# An antibody Fv against an archaeal DUF4258 protein

The binder covers a surface built from two stretches of the target, a DUF4258 domain-containing protein from a Candidatus Woesearchaeota archaeon. One is a run of strand and loop near the N terminus, rich in charged and polar residues. The other is a later loop and strand with several hydrophobic side chains. The binder is an antibody Fv, numbered sequentially along each chain. All structures and binding outcomes here come from computation, and none has been measured.

Target sequence: MGDIYFEGKQIVIKVHAIKRARQRNIAFPDHVFTVLKTGKVYRFGKQGIKFISRSKRGSIICVGEDLGQVIIIKTIERGN

Starting design: VH: EVQLVESGGGLIQPGGSLRLSCAASGFTFSDYAMSWVRQAPGKGLEWVSVIFTSGSTYYADSVKGRFTISRDNSKNTLYLQMSSLRAEDTAVYYCARVERSALGYWGQGTMVTVSS VL: DIQMTQSPFTLSASVGDRVTITCRASQSIDSFLNWYQQKPGKAPKLLIYAASSLQSGVPSRFSGSESGTDFTLTISSLQPEDFATYYCQQSLGKTSTFGQGTKVEIK

At the start, the heavy chain lies mainly against target Asp3 to Gln10 and also reaches Gly68 and Gln69. The light chain meets target Val12, Lys14 and the stretch from Leu67 to Ile72. Each candidate is made from the working design, the best so far, and compared with it. Binder residues are marked heavy or light.

## Heavy CDR2 and the light-chain loops

Changing heavy Ser54 to Gly is predicted to strengthen binding. The serine packs against target Glu7, whereas the glycine forms a backbone-to-backbone hydrogen bond with it. Lacking a side chain, glycine probably lets the CDR2 turn settle closer to the target loop. This candidate becomes the working design.

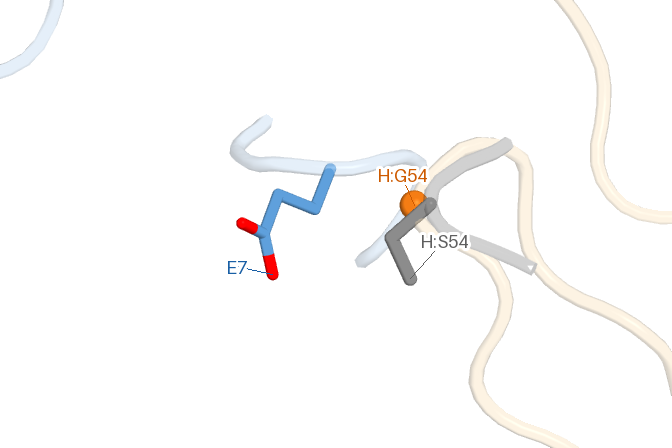
Heavy Ser54 to Gly beside target Glu7, with the old side chain in gray, the new in orange and the target in blue. Throughout, dashed lines are the polar contacts of just the one model drawn; a bond that most other predictions lack is treated as absent in the text.

The next candidate combines heavy Ser56 to Tyr, heavy Tyr58 to Phe, light Gly93 to Asn and light Ser96 to Asn, and is predicted to weaken binding greatly. No reliable bound arrangement emerges, so the new contacts are unknown. Phenylalanine cannot make the hydrogen bond from heavy Tyr58 to target Lys9, and the other changes add bulk near target Lys9 and Gln69. None can be blamed individually, and all are dropped.

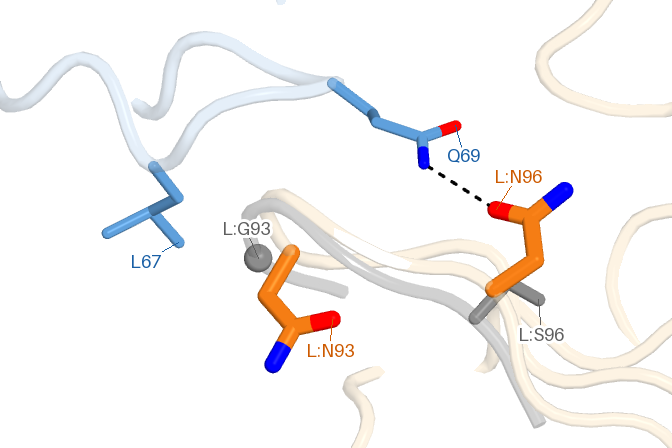
Light Gly93 to Asn and Ser96 to Asn, with target Leu67 and Gln69.

Together, heavy Glu99 to Gln, light Ile29 to Val, light Asp30 to Glu and light Gly93 to Ala are predicted to strengthen binding. The longer light Glu30 keeps the salt bridge to target Lys14 and also packs against target Ile72. Light Ala93 still bonds through its backbone to target Gln69. Heavy position 99 only grazes target Tyr5, before and after, and light position 29 has no lasting contact.

Nearby, light Leu92 gains a backbone bond with target Gln69 and packing on Val70, while light Lys94 settles against target Gly68. Heavy Val50, heavy Ser101 and light Phe32 lose their contacts with target Gln69, Gln10 and Ile72, respectively. A closer fit of light CDR3 may explain the gain, but no single change can be credited. All four enter the working design.

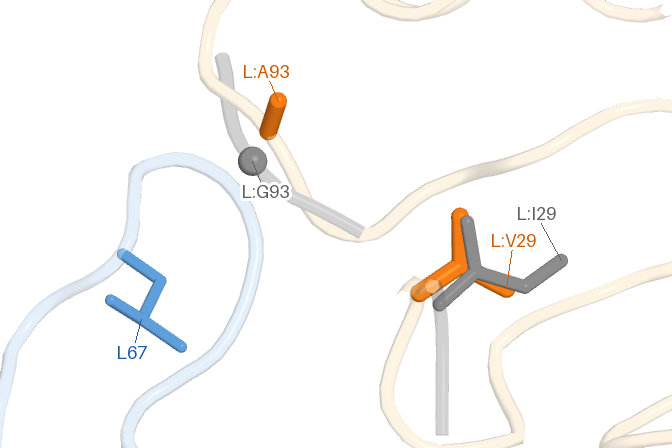
Light Gly93 to Ala and Ile29 to Val, with target Leu67.

Returning heavy Gly54 to Ser is predicted to weaken binding. The backbone bond with target Glu7 gives way to packing again, which supports the idea that this turn fits better without the serine side chain. Glycine stays.

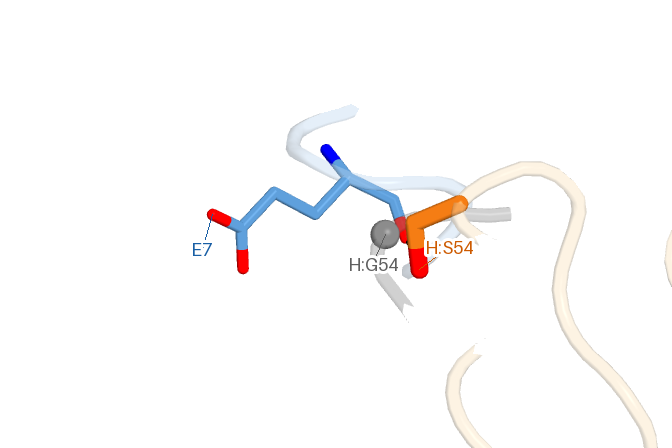
Heavy Gly54 to Ser, with target Glu7.

## Around target Gly68 and Gln69

With heavy Phe52 to Leu, heavy Gln99 to Val, light Leu92 to Trp and light Lys94 to Asp, the model predicts much weaker binding. It finds no dependable placement for the Fv. In the working design, heavy Phe52 packs against target Gly8, Lys9 and Gln69, and light Leu92 and Lys94 hold target Leu67 to Val70. Altering size or charge at all these sites may disrupt the central fit, although the individual effects are unresolved. The set is discarded.

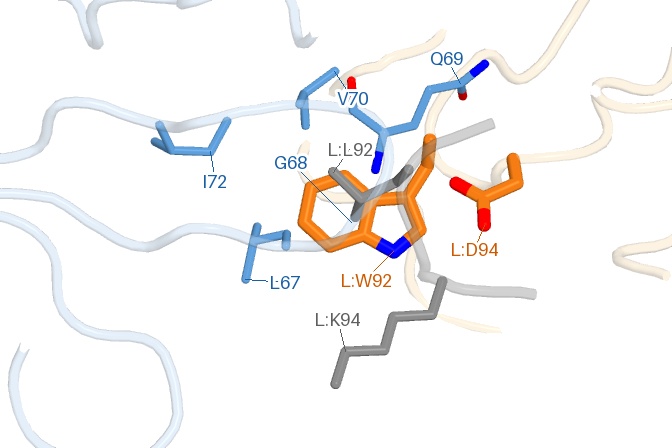
Light Leu92 to Trp and Lys94 to Asp, with target Leu67, Gly68, Gln69, Val70 and Ile72.

Heavy Tyr58 to Asn is predicted to weaken binding sharply. The tyrosine hydrogen-bonds to target Lys9 and packs on Gly68, while the shorter asparagine only bonds to the Gly68 backbone. Heavy Phe52 also loses its packing on target Gly8, and light Lys94 its bond to target Gln69. The ring thus appears to support its neighbors as well, and it is retained.

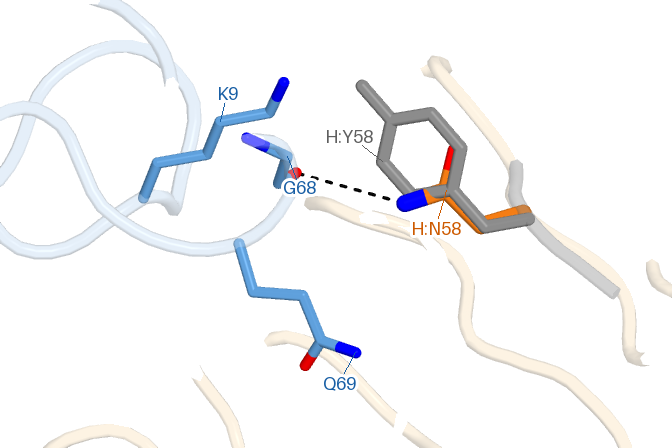
Heavy Tyr58 to Asn, with target Lys9, Gly68 and Gln69.

For light Ser96 to Asp, the prediction is a large weakening of binding. Both residues merely brush target Gln69, and heavy Thr53, Tyr58 and Ser101 even gain hydrogen bonds, so the contacts do not explain the loss. One possibility is the cost of burying an unpaired charge near the junction of the two chains. Serine remains.

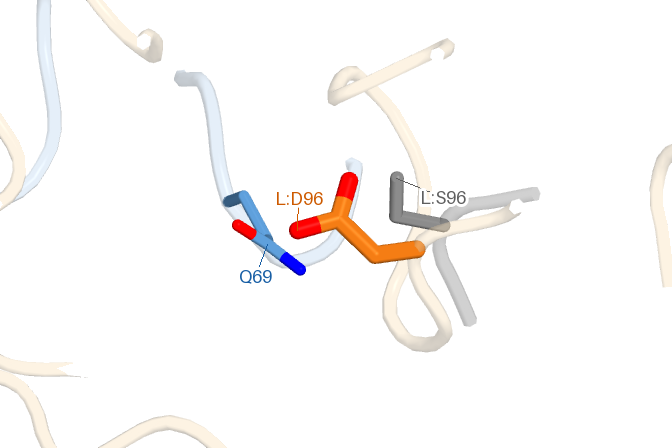
Light Ser96 to Asp, with target Gln69.

Changing heavy Phe52 to Tyr is predicted to weaken binding severely. The ring still packs against target Gly8, Lys9 and Gln69, and the new hydroxyl allows a hydrogen bond to Gln69. The contacts give no reason for the decline, though the hydroxyl may crowd the site or shed water at a cost the bond does not repay. Phenylalanine is kept.

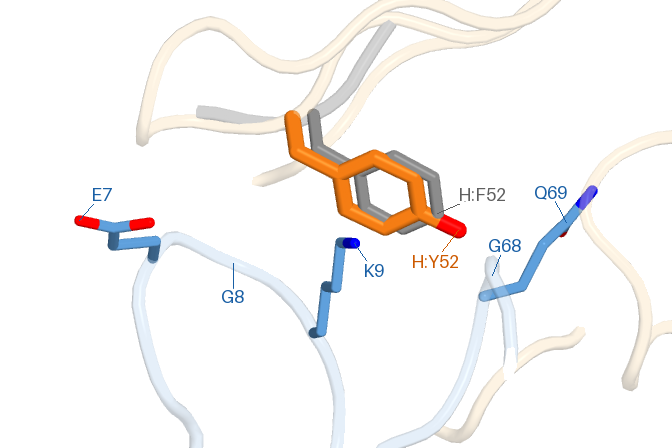
Heavy Phe52 to Tyr, with target Glu7, Gly8, Lys9, Gly68 and Gln69.

## Heavy CDR3 and the neighboring light-chain residues

Replacing heavy Arg100 with Leu is predicted to weaken binding. Leucine still packs on target Asp3, but the salt bridge to Asp3 and the backbone bond to target Tyr5 disappear. Heavy Ser101 regains its bond to target Gln10, which apparently does not compensate. This acidic edge seems to favor a positive partner, and arginine stays.

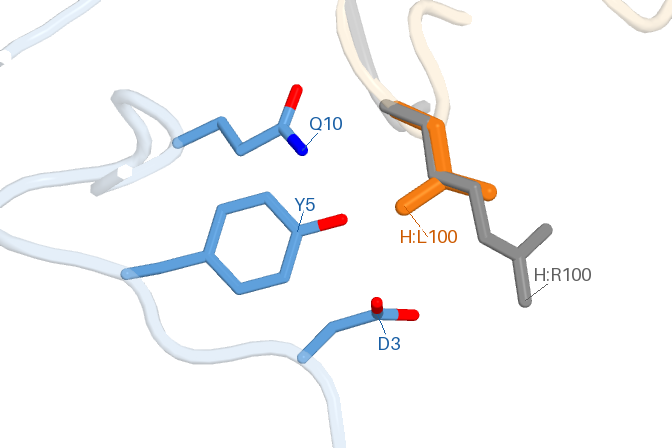
Heavy Arg100 to Leu, with target Asp3, Tyr5 and Gln10.

Light Ser91 to Asn leaves predicted binding about the same. The serine lies at the fringe of target Gln69 and Val70, whereas asparagine packs on Gln69, and heavy Ser101 again bonds to target Gln10. The site appears to accept a slightly larger polar residue without benefit, and the change is not adopted.

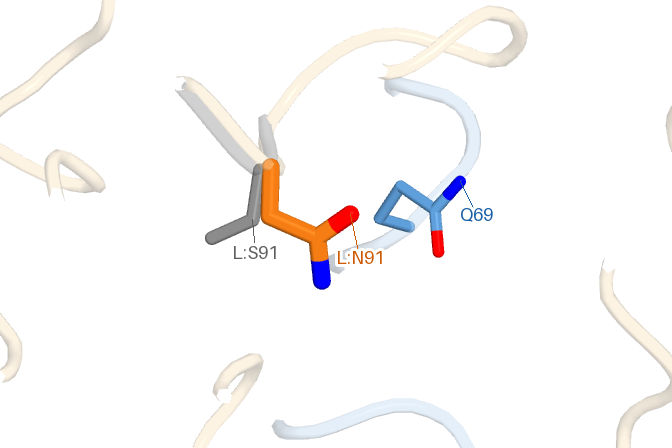
Light Ser91 to Asn, with target Gln69.

Changing light Phe32 to Val is predicted to strengthen binding. Phenylalanine packs on target Val12 and Val70, and valine keeps only Val70. However, light Leu92 now reaches target Ile72, and heavy Ser101 bonds to target Gln10. The smaller hydrophobic side chain may let its neighbors seat more closely against the strands. Valine joins the working design.

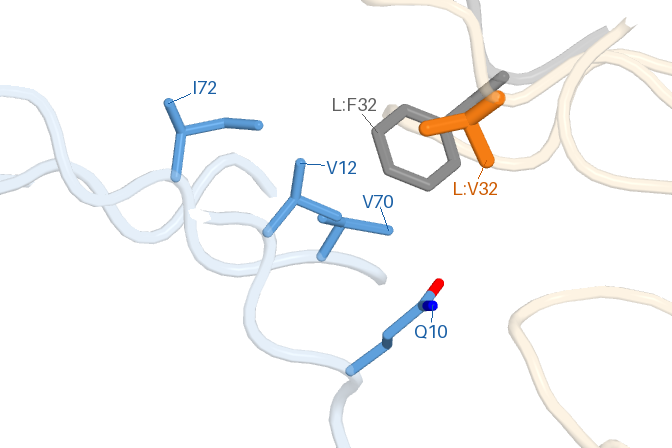
Light Phe32 to Val, with target Gln10, Val12, Val70 and Ile72.

Heavy Ser101 to Arg brings a large predicted weakening of binding. Arginine keeps the hydrogen bond to target Gln10 and adds packing on Gln10, Val12 and Val70, while light Lys94 loses its packing on target Gly68. A bulky, charged group probably sits poorly against these valines, however much surface it touches. The working design keeps serine.

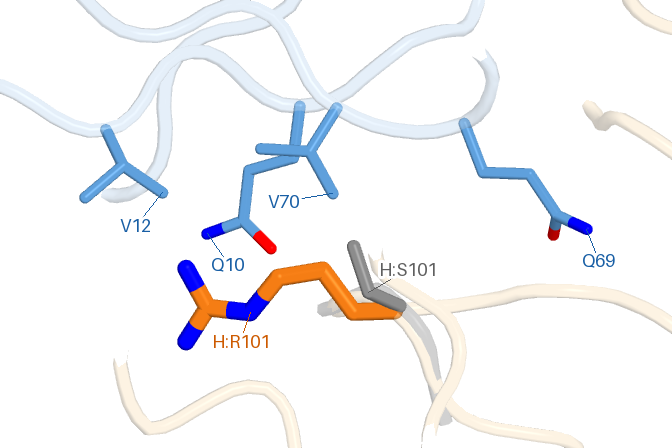
Heavy Ser101 to Arg, with target Gln10, Val12, Gln69 and Val70.

## Target Lys9 and the adjacent loop

Heavy Ser56 to Asp is predicted to make little difference to binding. Where serine only skims target Lys9, aspartate packs against it and forms a salt bridge. It also lies close to target Asp66, and that repulsion may offset the attraction. The change is not carried forward.

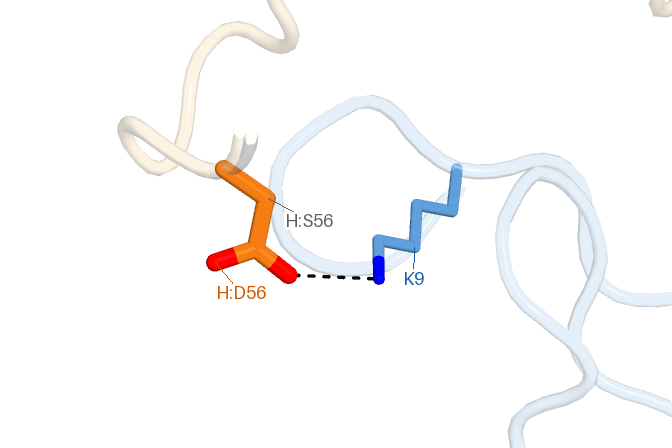
Heavy Ser56 to Asp, with target Lys9.

With light Ala93 to Gln, predicted binding is essentially unchanged. Both residues bond to target Gln69 through their own backbone, which may explain the tolerance. Light Leu92 gains a backbone bond with target Val70 but loses its packing on Ile72, and light Lys94 comes away from target Gly68. Alanine remains in place.

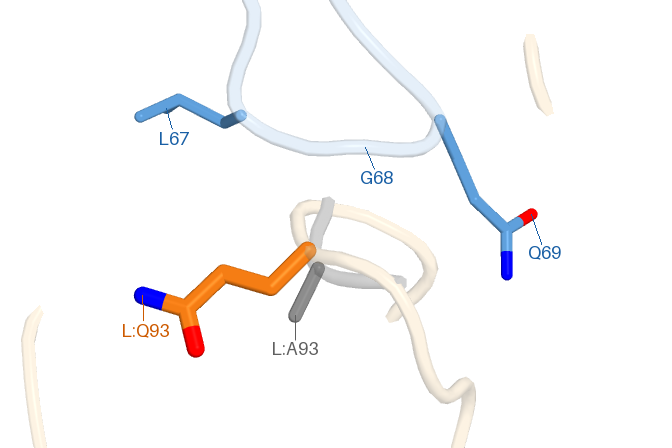
Light Ala93 to Gln, with target Leu67, Gly68 and Gln69.

Changing heavy Tyr58 to Asp is predicted to weaken binding. Despite its complementary charge, aspartate makes no contact with target Lys9 and only grazes Gly68. As with asparagine, heavy Phe52 loses its packing on target Gly8. Reach and shape seem to matter more than charge here, and tyrosine stays.

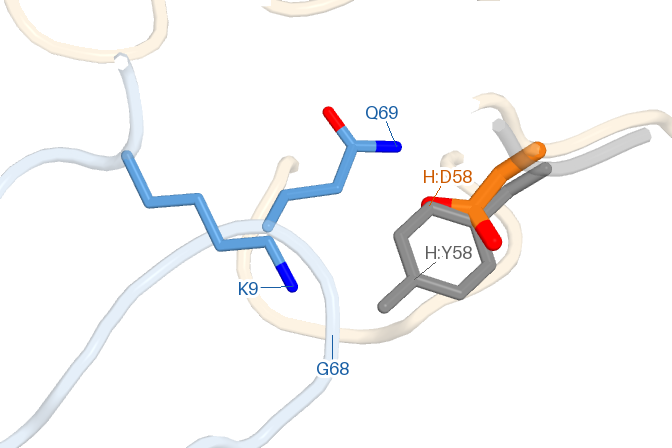
Heavy Tyr58 to Asp, with target Lys9, Gly68 and Gln69.

Heavy Ser56 to Arg has no clear effect on predicted binding. It replaces a glancing contact with a positive charge close to target Lys9. Since neither charge shifts the outcome, this position is probably exposed enough for water to screen it. The candidate is set aside.

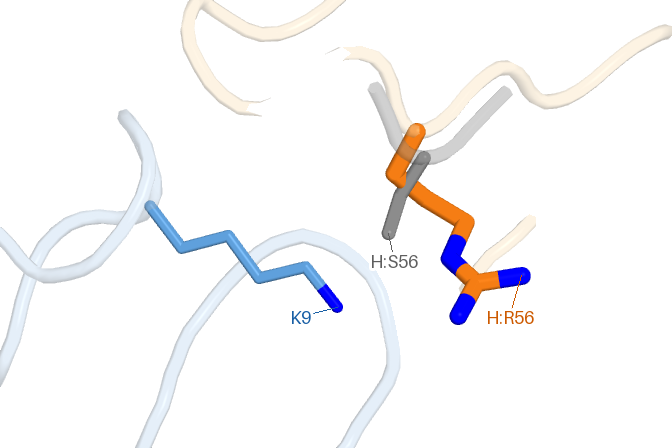
Heavy Ser56 to Arg, with target Lys9.

Trimming heavy Tyr58 to Ala is predicted to weaken binding. The contacts with target Lys9 and Gly68 vanish, heavy Thr53 loses its bond to the target Glu7 backbone, and light Lys94 no longer packs on Gly68. This again suggests that tyrosine braces the surrounding interface, although the contacts do not show why asparagine costs more than alanine or aspartate. Tyrosine is retained.

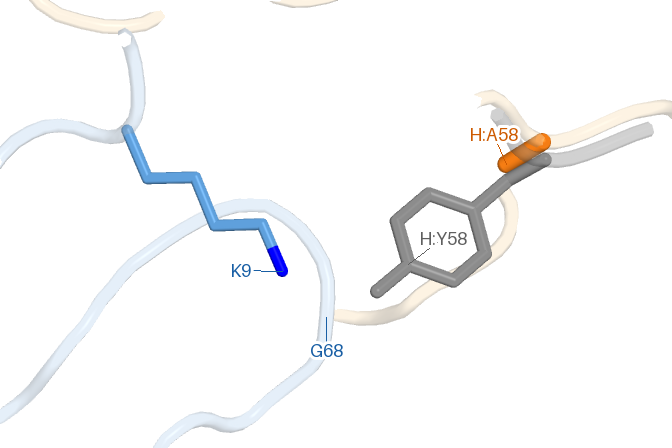
Heavy Tyr58 to Ala, with target Lys9 and Gly68.

For heavy Ser56 to Gln, predicted binding holds roughly level. Glutamine packs on target Lys9, which serine hardly reaches, while light Lys94 loses a backbone bond with target Leu67. The result fits a permissive edge position, and serine is kept.

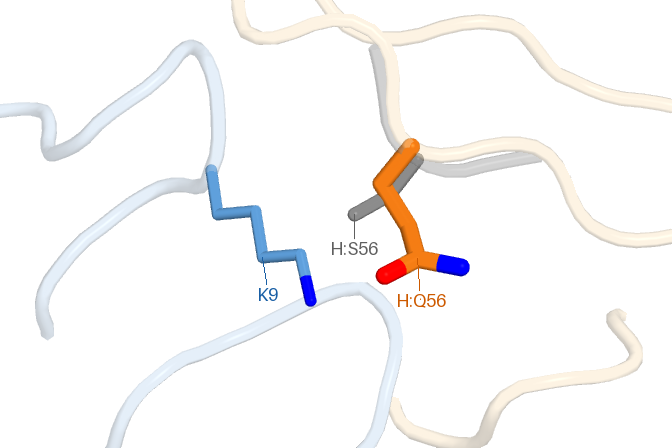
Heavy Ser56 to Gln, with target Lys9.

## The resulting interface

The best design overall is the candidate that introduces light Val32. It also carries heavy Gly54 and Gln99 and light Val29, Glu30 and Ala93. It is predicted to bind far more strongly than the starting design, with a confidently modelled interface.

Final design: VH: EVQLVESGGGLIQPGGSLRLSCAASGFTFSDYAMSWVRQAPGKGLEWVSVIFTGGSTYYADSVKGRFTISRDNSKNTLYLQMSSLRAEDTAVYYCARVQRSALGYWGQGTMVTVSS VL: DIQMTQSPFTLSASVGDRVTITCRASQSVESVLNWYQQKPGKAPKLLIYAASSLQSGVPSRFSGSESGTDFTLTISSLQPEDFATYYCQQSLAKTSTFGQGTKVEIK

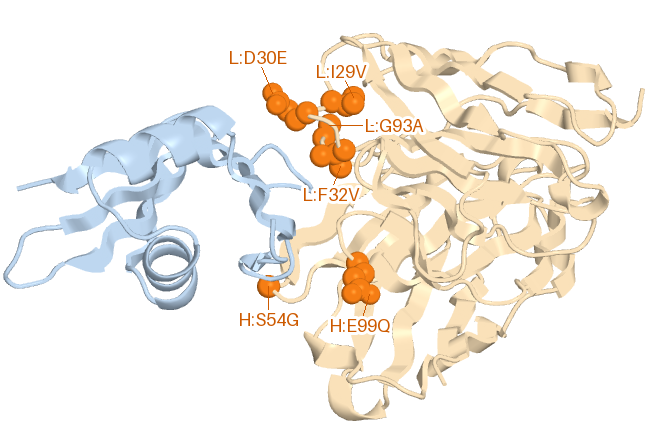
The whole final complex, with the target in pale blue, the binder in pale orange and side chains that differ from the start as orange spheres.

Along target Glu7 to Lys9, the predictions favor a close backbone fit, with glycine at heavy 54 beside the hydrogen-bonding heavy Thr53. Phenylalanine at heavy 52 and tyrosine at heavy 58 bridge this stretch to target Gly68 and Gln69. Light 92 to 94 hold that loop largely through backbone bonds, while light Leu92 and the compact light Val32 cover the adjoining hydrophobic patch. At the edges, the favored design pairs heavy Arg100 with target Asp3 and light Glu30 with target Lys14, although Glu30 is never assessed alone.

The predictions disfavor a hydroxyl on the heavy 52 ring, short side chains at heavy 58, leucine in place of the positive charge at heavy 100, and swapping the small serines at light 96 and heavy 101 for aspartate and arginine, respectively. Heavy 56 and light 91 and 93 tolerate the polar changes made singly, without gain. Overall, the predictions favor side chains sized to let the backbones meet over those that simply add contacts.